Designing a nanobody against thymidylate kinase

This site on thymidylate kinase from Candidatus Kinetoplastibacterium poses a problem of mixed chemistry: acidic and basic side chains lie among nonpolar ones, beside a glycine-rich loop. A binder must complement them all while displacing the water around them.

The target sequence is: MIVPGKFITFDGIDGAGKSTQAYWLANFLKSKGIDLVLTREPGGTKLGENIRDLILNTDMFVETETLLLFAARFEHFKKIIEPSLLSGKWVICDRFIDSTYAYQGYGKKLDINLIRDLESWVNFSLQPDITFLFDISFEVMNLRFINNKDLDKFEKKDKLFFDNIRKGYIKRAEIDSKRIKIINAANSINEIQTEIINYINFDRTI

The starting nanobody is: EVQLVESGGGLVQAGGSLRLSCVASGINYLTDFMAWYRQPPGNERDWVATINRKRRKYADSVKGRFTVSRDNAKNTLYLQMNSLEPEDTATYYCWDADFQIWGQGTLVTVSS

Computed backbone of the complex, before any changes:
Amino acid sequence: MIVPGKFITFDGIDGAGKSTQAYWLANFLKSKGIDLVLTREPGGTKLGENIRDLILNTDMFVETETLLLFAARFEHFKKIIEPSLLSGKWVICDRFIDSTYAYQGYGKKLDINLIRDLESWVNFSLQPDITFLFDISFEVMNLRFINNKDLDKFEKKDKLFFDNIRKGYIKRAEIDSKRIKIINAANSINEIQTEIINYINFDRTI
Amino acid sequence: EVQLVESGGGLVQAGGSLRLSCVASGINYLTDFMAWYRQPPGNERDWVATINRKRRKYADSVKGRFTVSRDNAKNTLYLQMNSLEPEDTATYYCWDADFQIWGQGTLVTVSS
């Protein structure tokens, strides 16, 4: 009987640096002999990548967007995540269900109960063992993305949207602090990497 | 390692068009939050355009002439540059906000 692999998700607002750390962790674990899959949502399957393109290129109601996200998520889980974990491979996934709560729920004001109902309906057999949530302020993110001379070009609604998503992520971490670990994305790369390793080692994931 | 590689630069007459490409390698997808910058000879690197999910923004100097887009199947970010002016002469860089990395740049020269 094969022990299922560890399911690790990375989440946070765009520009927080989570992809750097997910990529780094994947390579670090491979160097320790761990067989794993690095993947992302929406996407990870041919159908999921097509759904991602629809979401990114088509105006739609937030309900439609959320249904499409869950359709991509179900396909991704059944074709990639679940088989990998059950075969003993680890999965590192860049975004998962917490993203939908934060972006569609808190950011776009979709009724959280709808998202909870969809989560219950898909009823995934395996849940993330740990989620690294990258937290960053609007101001720090702006300095990383566009230099200081472009700060005045962001609209007030951009900041409000960012702040609502950030609050949504923090709310998720408050509800499930055993699974969701908040990472201060303003810390140095080495500090973040050390913190991630400590969480994994303390959970006896290696 | 994750790398961004720009291409499509070259010499073009004023009024002409070019399409720049930025390909991600070392990972098989683009992130949601990317940008184009340019550095005119002897000057600072200037912001040109941003794409963040559905949202596209442009510097005033290029608005209406330049279009940023992406093709996730080809793992490629594009910058379509129309009605080029000599002032558009620069090395153009793509940037990924989440990986915090730059490409190597591609030179665009617009002759009068």

Every structure and outcome here is computed, with no binding experiment behind it. Numbering runs sequentially along each chain rather than by an antibody scheme, and residues belong to the binder unless marked as the target's. Each variant is built on the template, the best design so far, and compared with it.

Problem. F99 in CDR3 rests against target S19 and T20, and its backbone hydrogen-bonds to the latter. Is F99->H predicted to be a gain-of-binding variant?

Solution. No, it loses predicted binding. No reliable pose emerges, so contacts cannot explain this, though a smaller, more polar ring may fit less well.

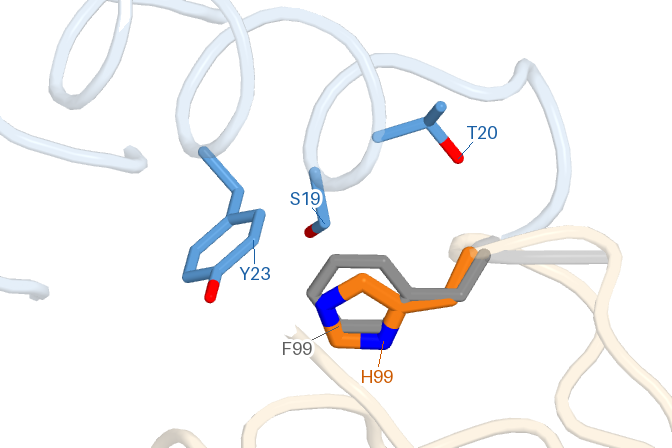
F99->H beside target S19, T20 and Y23, with the old side chain gray, the new one orange and target residues blue. These views use one predicted model apiece and draw its polar contacts as dashes; only those that persist from model to model count as bonds in the text.

Problem. D32 in CDR1 forms a salt bridge with target R52 but lies near the like charge of target D14. Would D32->G change predicted binding?

Solution. No, it is essentially unchanged, and the template stays. Glycine only grazes target R52. Removing an attraction and a repulsion together may roughly cancel out.

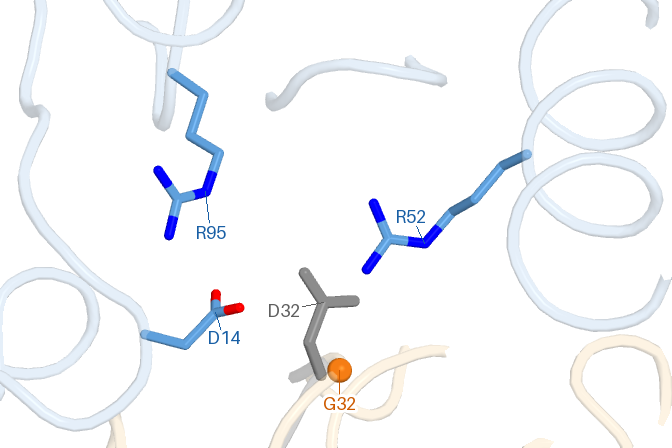
D32->G with target D14, R52 and R95.

Problem. D98 in CDR3 hydrogen-bonds to the backbone of target G15, A16, G17 and S19 and pairs with target K18. How does D98->Q stack up against the template?

Solution. Far behind it in predicted binding, with no dependable pose. Backbone NH groups and a lysine make a natural nest for an anion, which a neutral amide probably fills poorly.

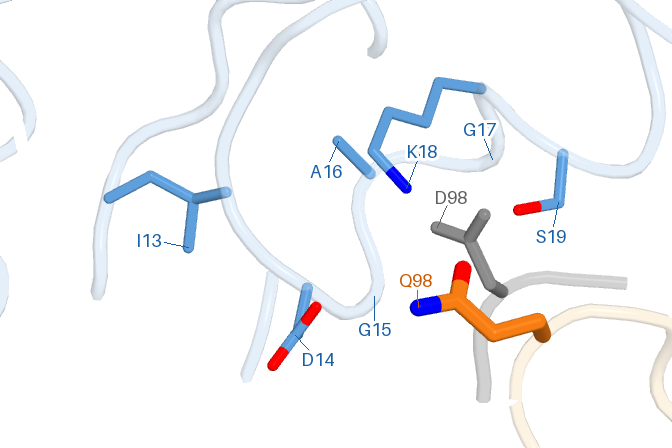
D98->Q with target residues I13 through S19.

Problem. A97 in CDR3 just brushes target G15. Would A97->N be a gain or a loss for modelled binding?

Solution. Neither one, so alanine stays. Asparagine finds no lasting contact. The pose shifts, bringing F33 and R55 to target D152 while F33 leaves target D14 and M141, apparently an even exchange.

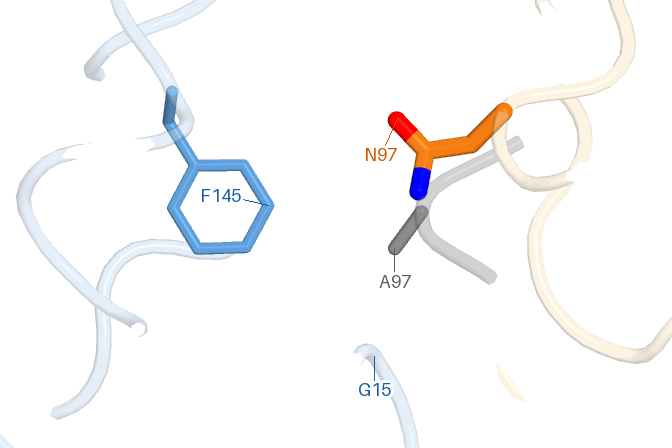
A97->N with target G15 and F145.

Problem. D32 pairs with target R52, and F99 lies against target S19 and T20. Where does a variant combining D32->S and F99->R land relative to the template?

Solution. Below it in the prediction. There is no trustworthy pose to interpret, and the loss cannot be assigned to either mutation alone.

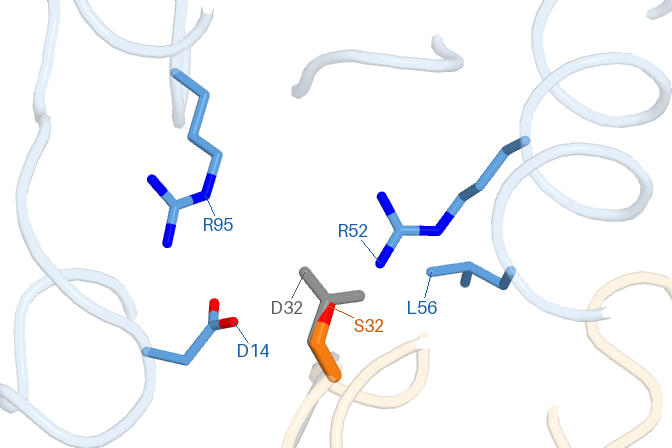
D32->S with target D14, R52, L56 and R95.

Problem. D98 holds its carboxylate between the target's glycine-rich loop and target K18. Should D98->H be considered a gain-of-binding variant?

Solution. No, predicted binding falls sharply, and the pose is uncertain. Histidine is bulkier and lacks the negative charge that this pocket seems to favor.

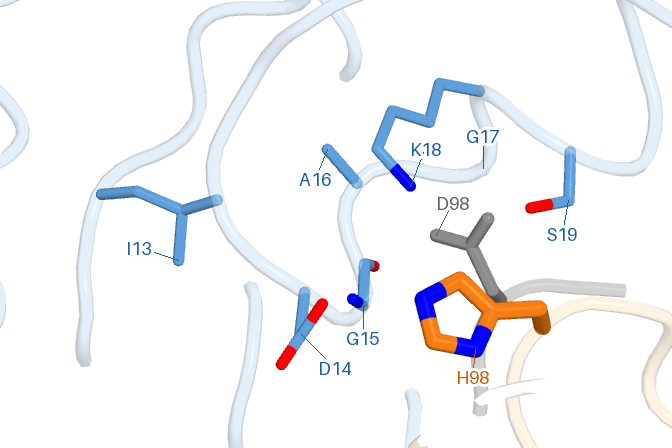
D98->H with target residues I13 through S19.

Problem. L30 in CDR1 hydrogen-bonds through its backbone to target R40. Would L30->I leave the nanobody binding any differently?

Solution. Yes, it is predicted to bind more strongly and becomes the template. I30 keeps the same bond. Elsewhere, Y37 gains a hydrogen bond to the backbone of target I146, while Y29 loses one to target D94. Local contacts do not explain the gain, though isoleucine's branching near the backbone may adjust the loop.

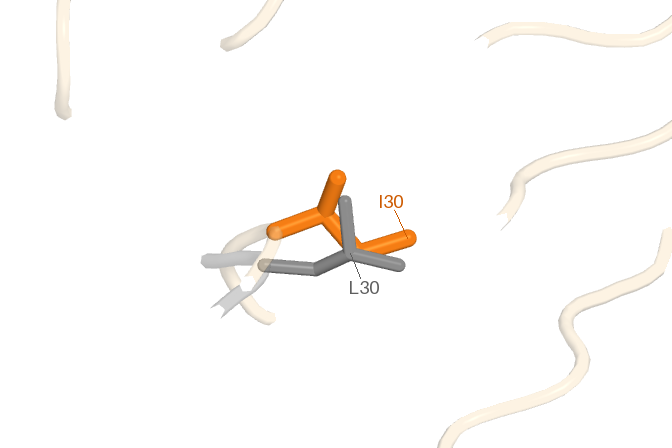
L30->I, with no target residue close enough to draw.

Problem. K54 in CDR2 leans on target L56 and hydrogen-bonds to the backbone of target T58. How does K54->R stack up against the template?

Solution. Behind it in computed binding. Arginine still touches target L56 but loses the hydrogen bond, suggesting that in this template its broader tip finds no compensating partner.

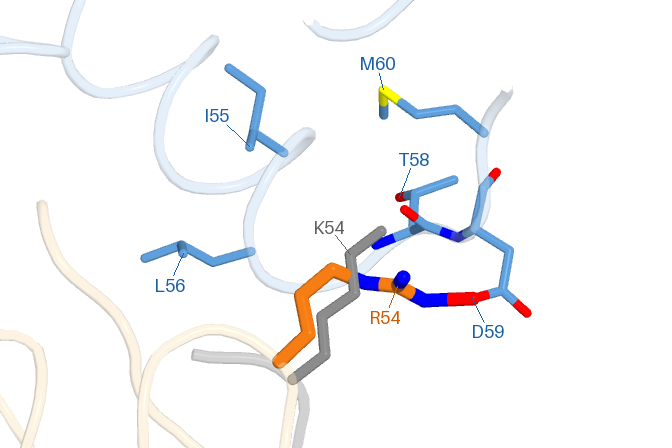
K54->R with target I55, L56, T58, D59 and M60.

Problem. F99 sits against target S19, with its backbone bonded to target T20. Would F99->L be a gain or a loss?

Solution. A large predicted loss, without a reliable pose. Since leucine is also nonpolar, the size or flatness of the phenyl ring probably matters.

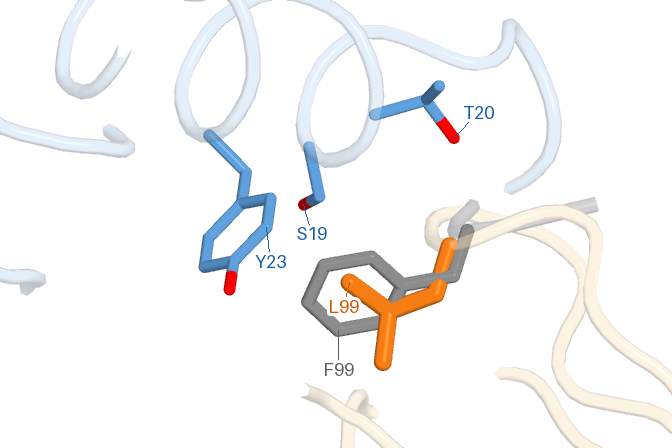
F99->L with target S19, T20 and Y23.

Problem. G26 in CDR1 makes only glancing contact with target Y23. Where does G26->Y land relative to the template?

Solution. Below it in modelled binding. Tyrosine finds no stable partner, and framework residues Y37 and R45 lose hydrogen bonds to target I146 and N147. The loop may need glycine's flexibility to seat the binder well.

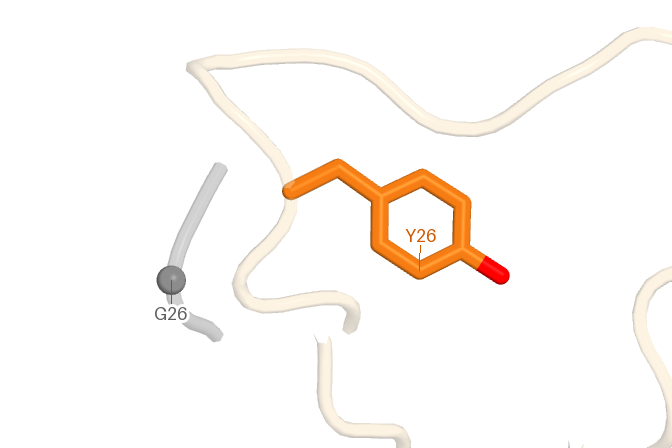
G26->Y, with the old binder laid onto the new pose and no target residue close enough to draw.

Problem. D98 bonds to the backbone of target G15 and A16 and forms a salt bridge with target K18. Does D98->F count as a gain-of-binding variant?

Solution. No, it loses heavily in predicted binding and yields no credible pose. A phenyl ring offers neither charge nor hydrogen bonds, and likely crowds the loop.

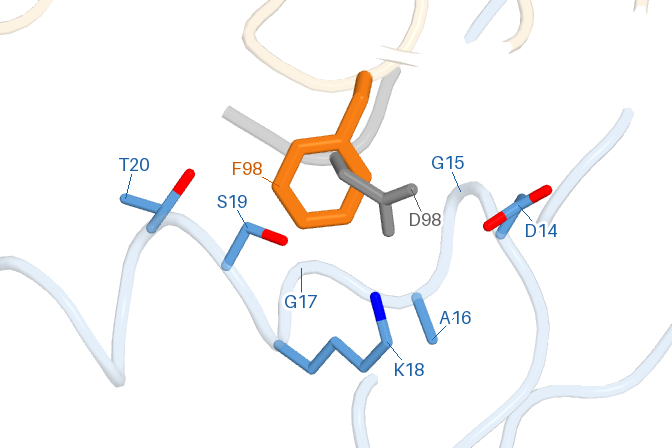
D98->F with target residues D14 through T20.

Problem. D32 still sits between an attractive target R52 and a repulsive target D14. Would D32->F make the nanobody bind any differently?

Solution. Yes, far more strongly in the prediction, and this becomes the template. The ring packs against target D14, R52 and L56, and Y29 regains its hydrogen bond to target D94. Glycine also removes the charge, without benefit in the starting design, so added packing is the likelier cause. Even charged residues have carbon segments that a ring can cover.

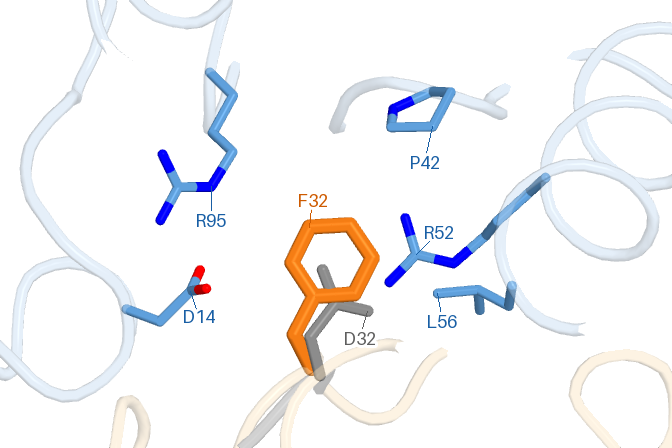
D32->F with target D14, P42, R52, L56 and R95.

Problem. In CDR2, N52 touches target D14, while K54 contacts target L56 and bonds to the backbone of target I55 and T58. How does N52->L together with K54->R stack up against the template?

Solution. Ahead of it in predicted binding, and both mutations carry forward. L52 stays against target D14. R54 bonds to target I55, lies along target L56 and T58, and forms a salt bridge with target E65, despite nearby target K108. That bridge may help, but K54->R alone loses in an earlier template and N52->L is never isolated, so neither earns sole credit.

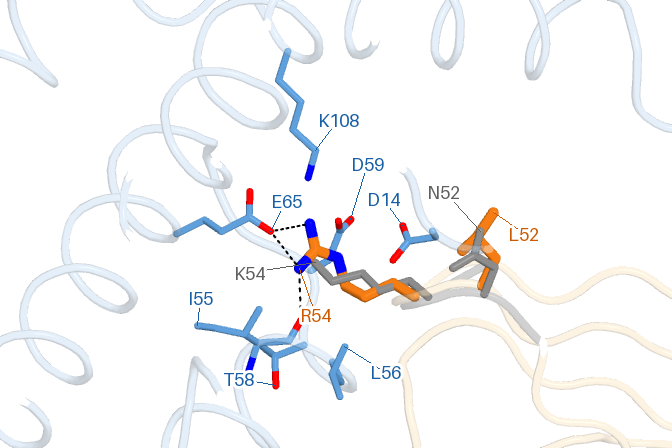
N52->L and K54->R with target D14, I55, L56, T58, E65 and K108.

Problem. Y29 in CDR1 contacts target R40 and D94, hydrogen-bonding to the latter. Would Y29->W be a gain or a loss?

Solution. Neither one in the prediction, so tyrosine stays. Tryptophan gives up target D94 but spreads over target L38, T39 and R40. Broader packing may repay the lost bond.

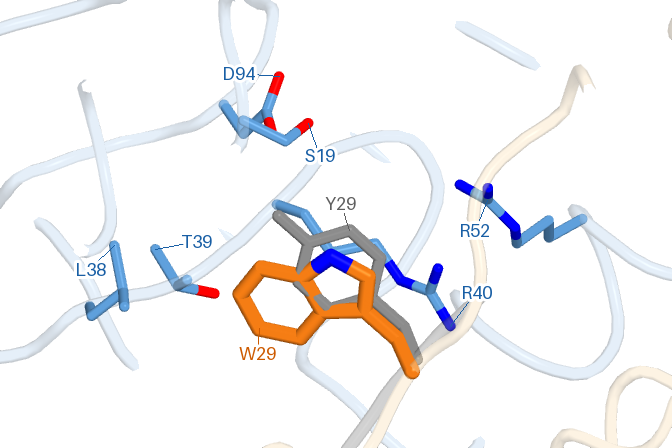
Y29->W with target L38, T39, R40 and D94.

Problem. R54 reaches target I55, L56, T58 and E65. Where does R54->W land relative to the template?

Solution. Below it in computed binding. Tryptophan instead meets target Y103, K108 and F161, packing that apparently cannot replace the salt bridge and the bond to the target's backbone.

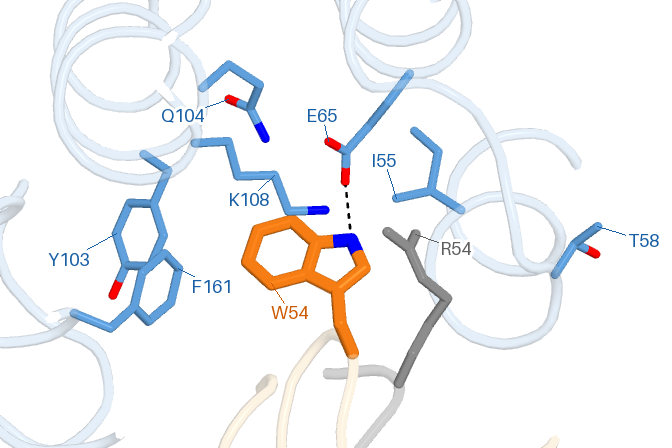
R54->W with target I55, T58, E65, Y103, K108 and F161.

Problem. F99 touches target S19 and bonds through its backbone to target T20. Should F99->Y be considered a gain-of-binding variant?

Solution. No, it loses predicted binding. Both contacts persist, so they do not explain the result. The hydroxyl may be awkward to accommodate, and some distant contacts lapse, including a hydrogen bond from N28 to target R40.

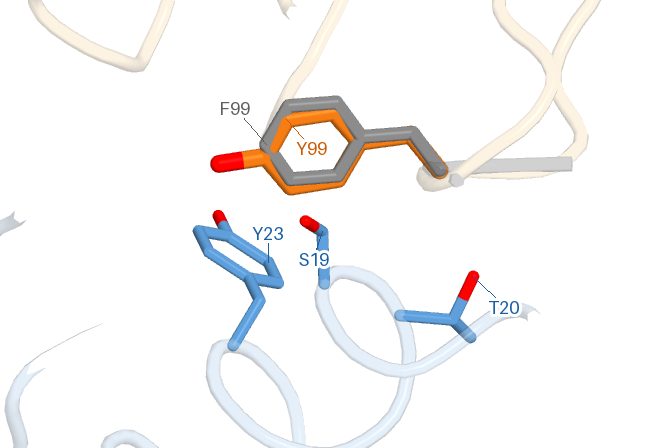
F99->Y with target S19, T20 and Y23.

Problem. R53 in CDR2 pairs with target D14 and rests on target Y103, while R54 pairs with target E65. Would R53->V with R54->N change how the nanobody binds?

Solution. Yes, it is expected to bind far more weakly. V53 touches target L56 and N54 hydrogen-bonds to target D59, but both salt bridges vanish. Their loss plausibly drives the drop, though each mutation's share is unknown.

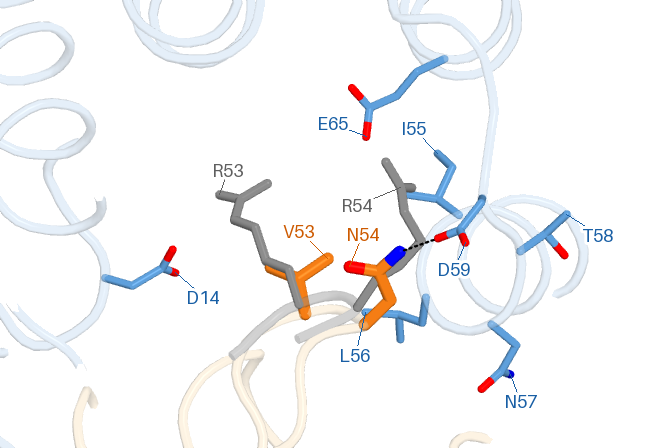
R53->V and R54->N with target D14, L56, D59 and E65.

Problem. Y29 lays its ring against target R40 and hydrogen-bonds to target D94. How does Y29->F stack up against the template?

Solution. Behind it in modelled binding. Phenylalanine keeps target R40 but loses target D94, probably because it lacks the hydroxyl, and it has none of tryptophan's extra reach to compensate.

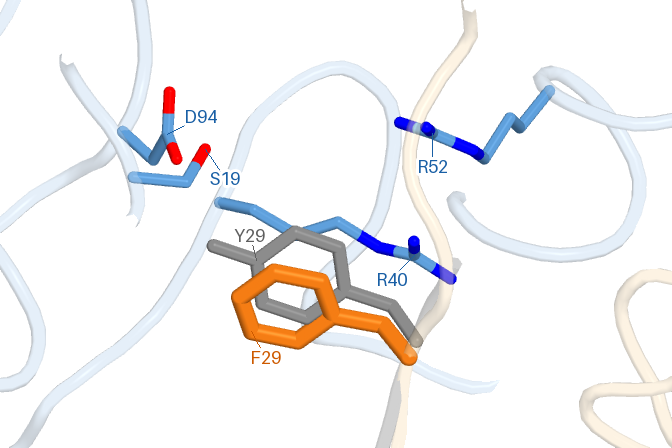
Y29->F with target S19, R40, R52 and D94.

The best design carries L30->I, D32->F, N52->L and K54->R. It is predicted to bind far better than the start, with a confidently modelled interface.

Its sequence is: EVQLVESGGGLVQAGGSLRLSCVASGINYITFFMAWYRQPPGNERDWVATILRRRRKYADSVKGRFTVSRDNAKNTLYLQMNSLEPEDTATYYCWDADFQIWGQGTLVTVSS

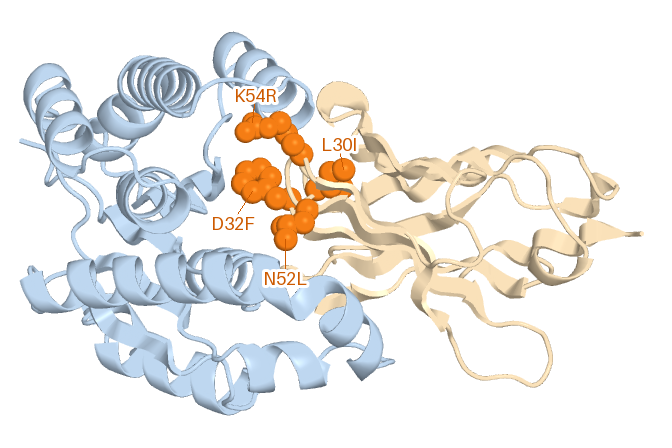
The final complex, with the target pale blue, the binder pale orange and side chains that differ from the start as orange spheres.

The predictions favor a binder anchored by CDR3, with a small anion, D98, in the target's glycine-rich loop and a plain phenyl ring, F99, beside target S19. In CDR1 they favor isoleucine at 30 and an aromatic ring at 32 covering target D14, R52 and L56. Position 29 does best with tyrosine bonding to target D94, or tryptophan packing more widely. In CDR2 they favor long, positive side chains at 53 and 54 reaching target D14 and E65, with R54 favored only in a design that also has F32 and L52.

They argue against replacing the carboxylate at 98, making even conservative changes at 99, putting a bulky ring at 26, simply deleting the hydroxyl at 29, or trading the CDR2 salt bridges for neutral contacts.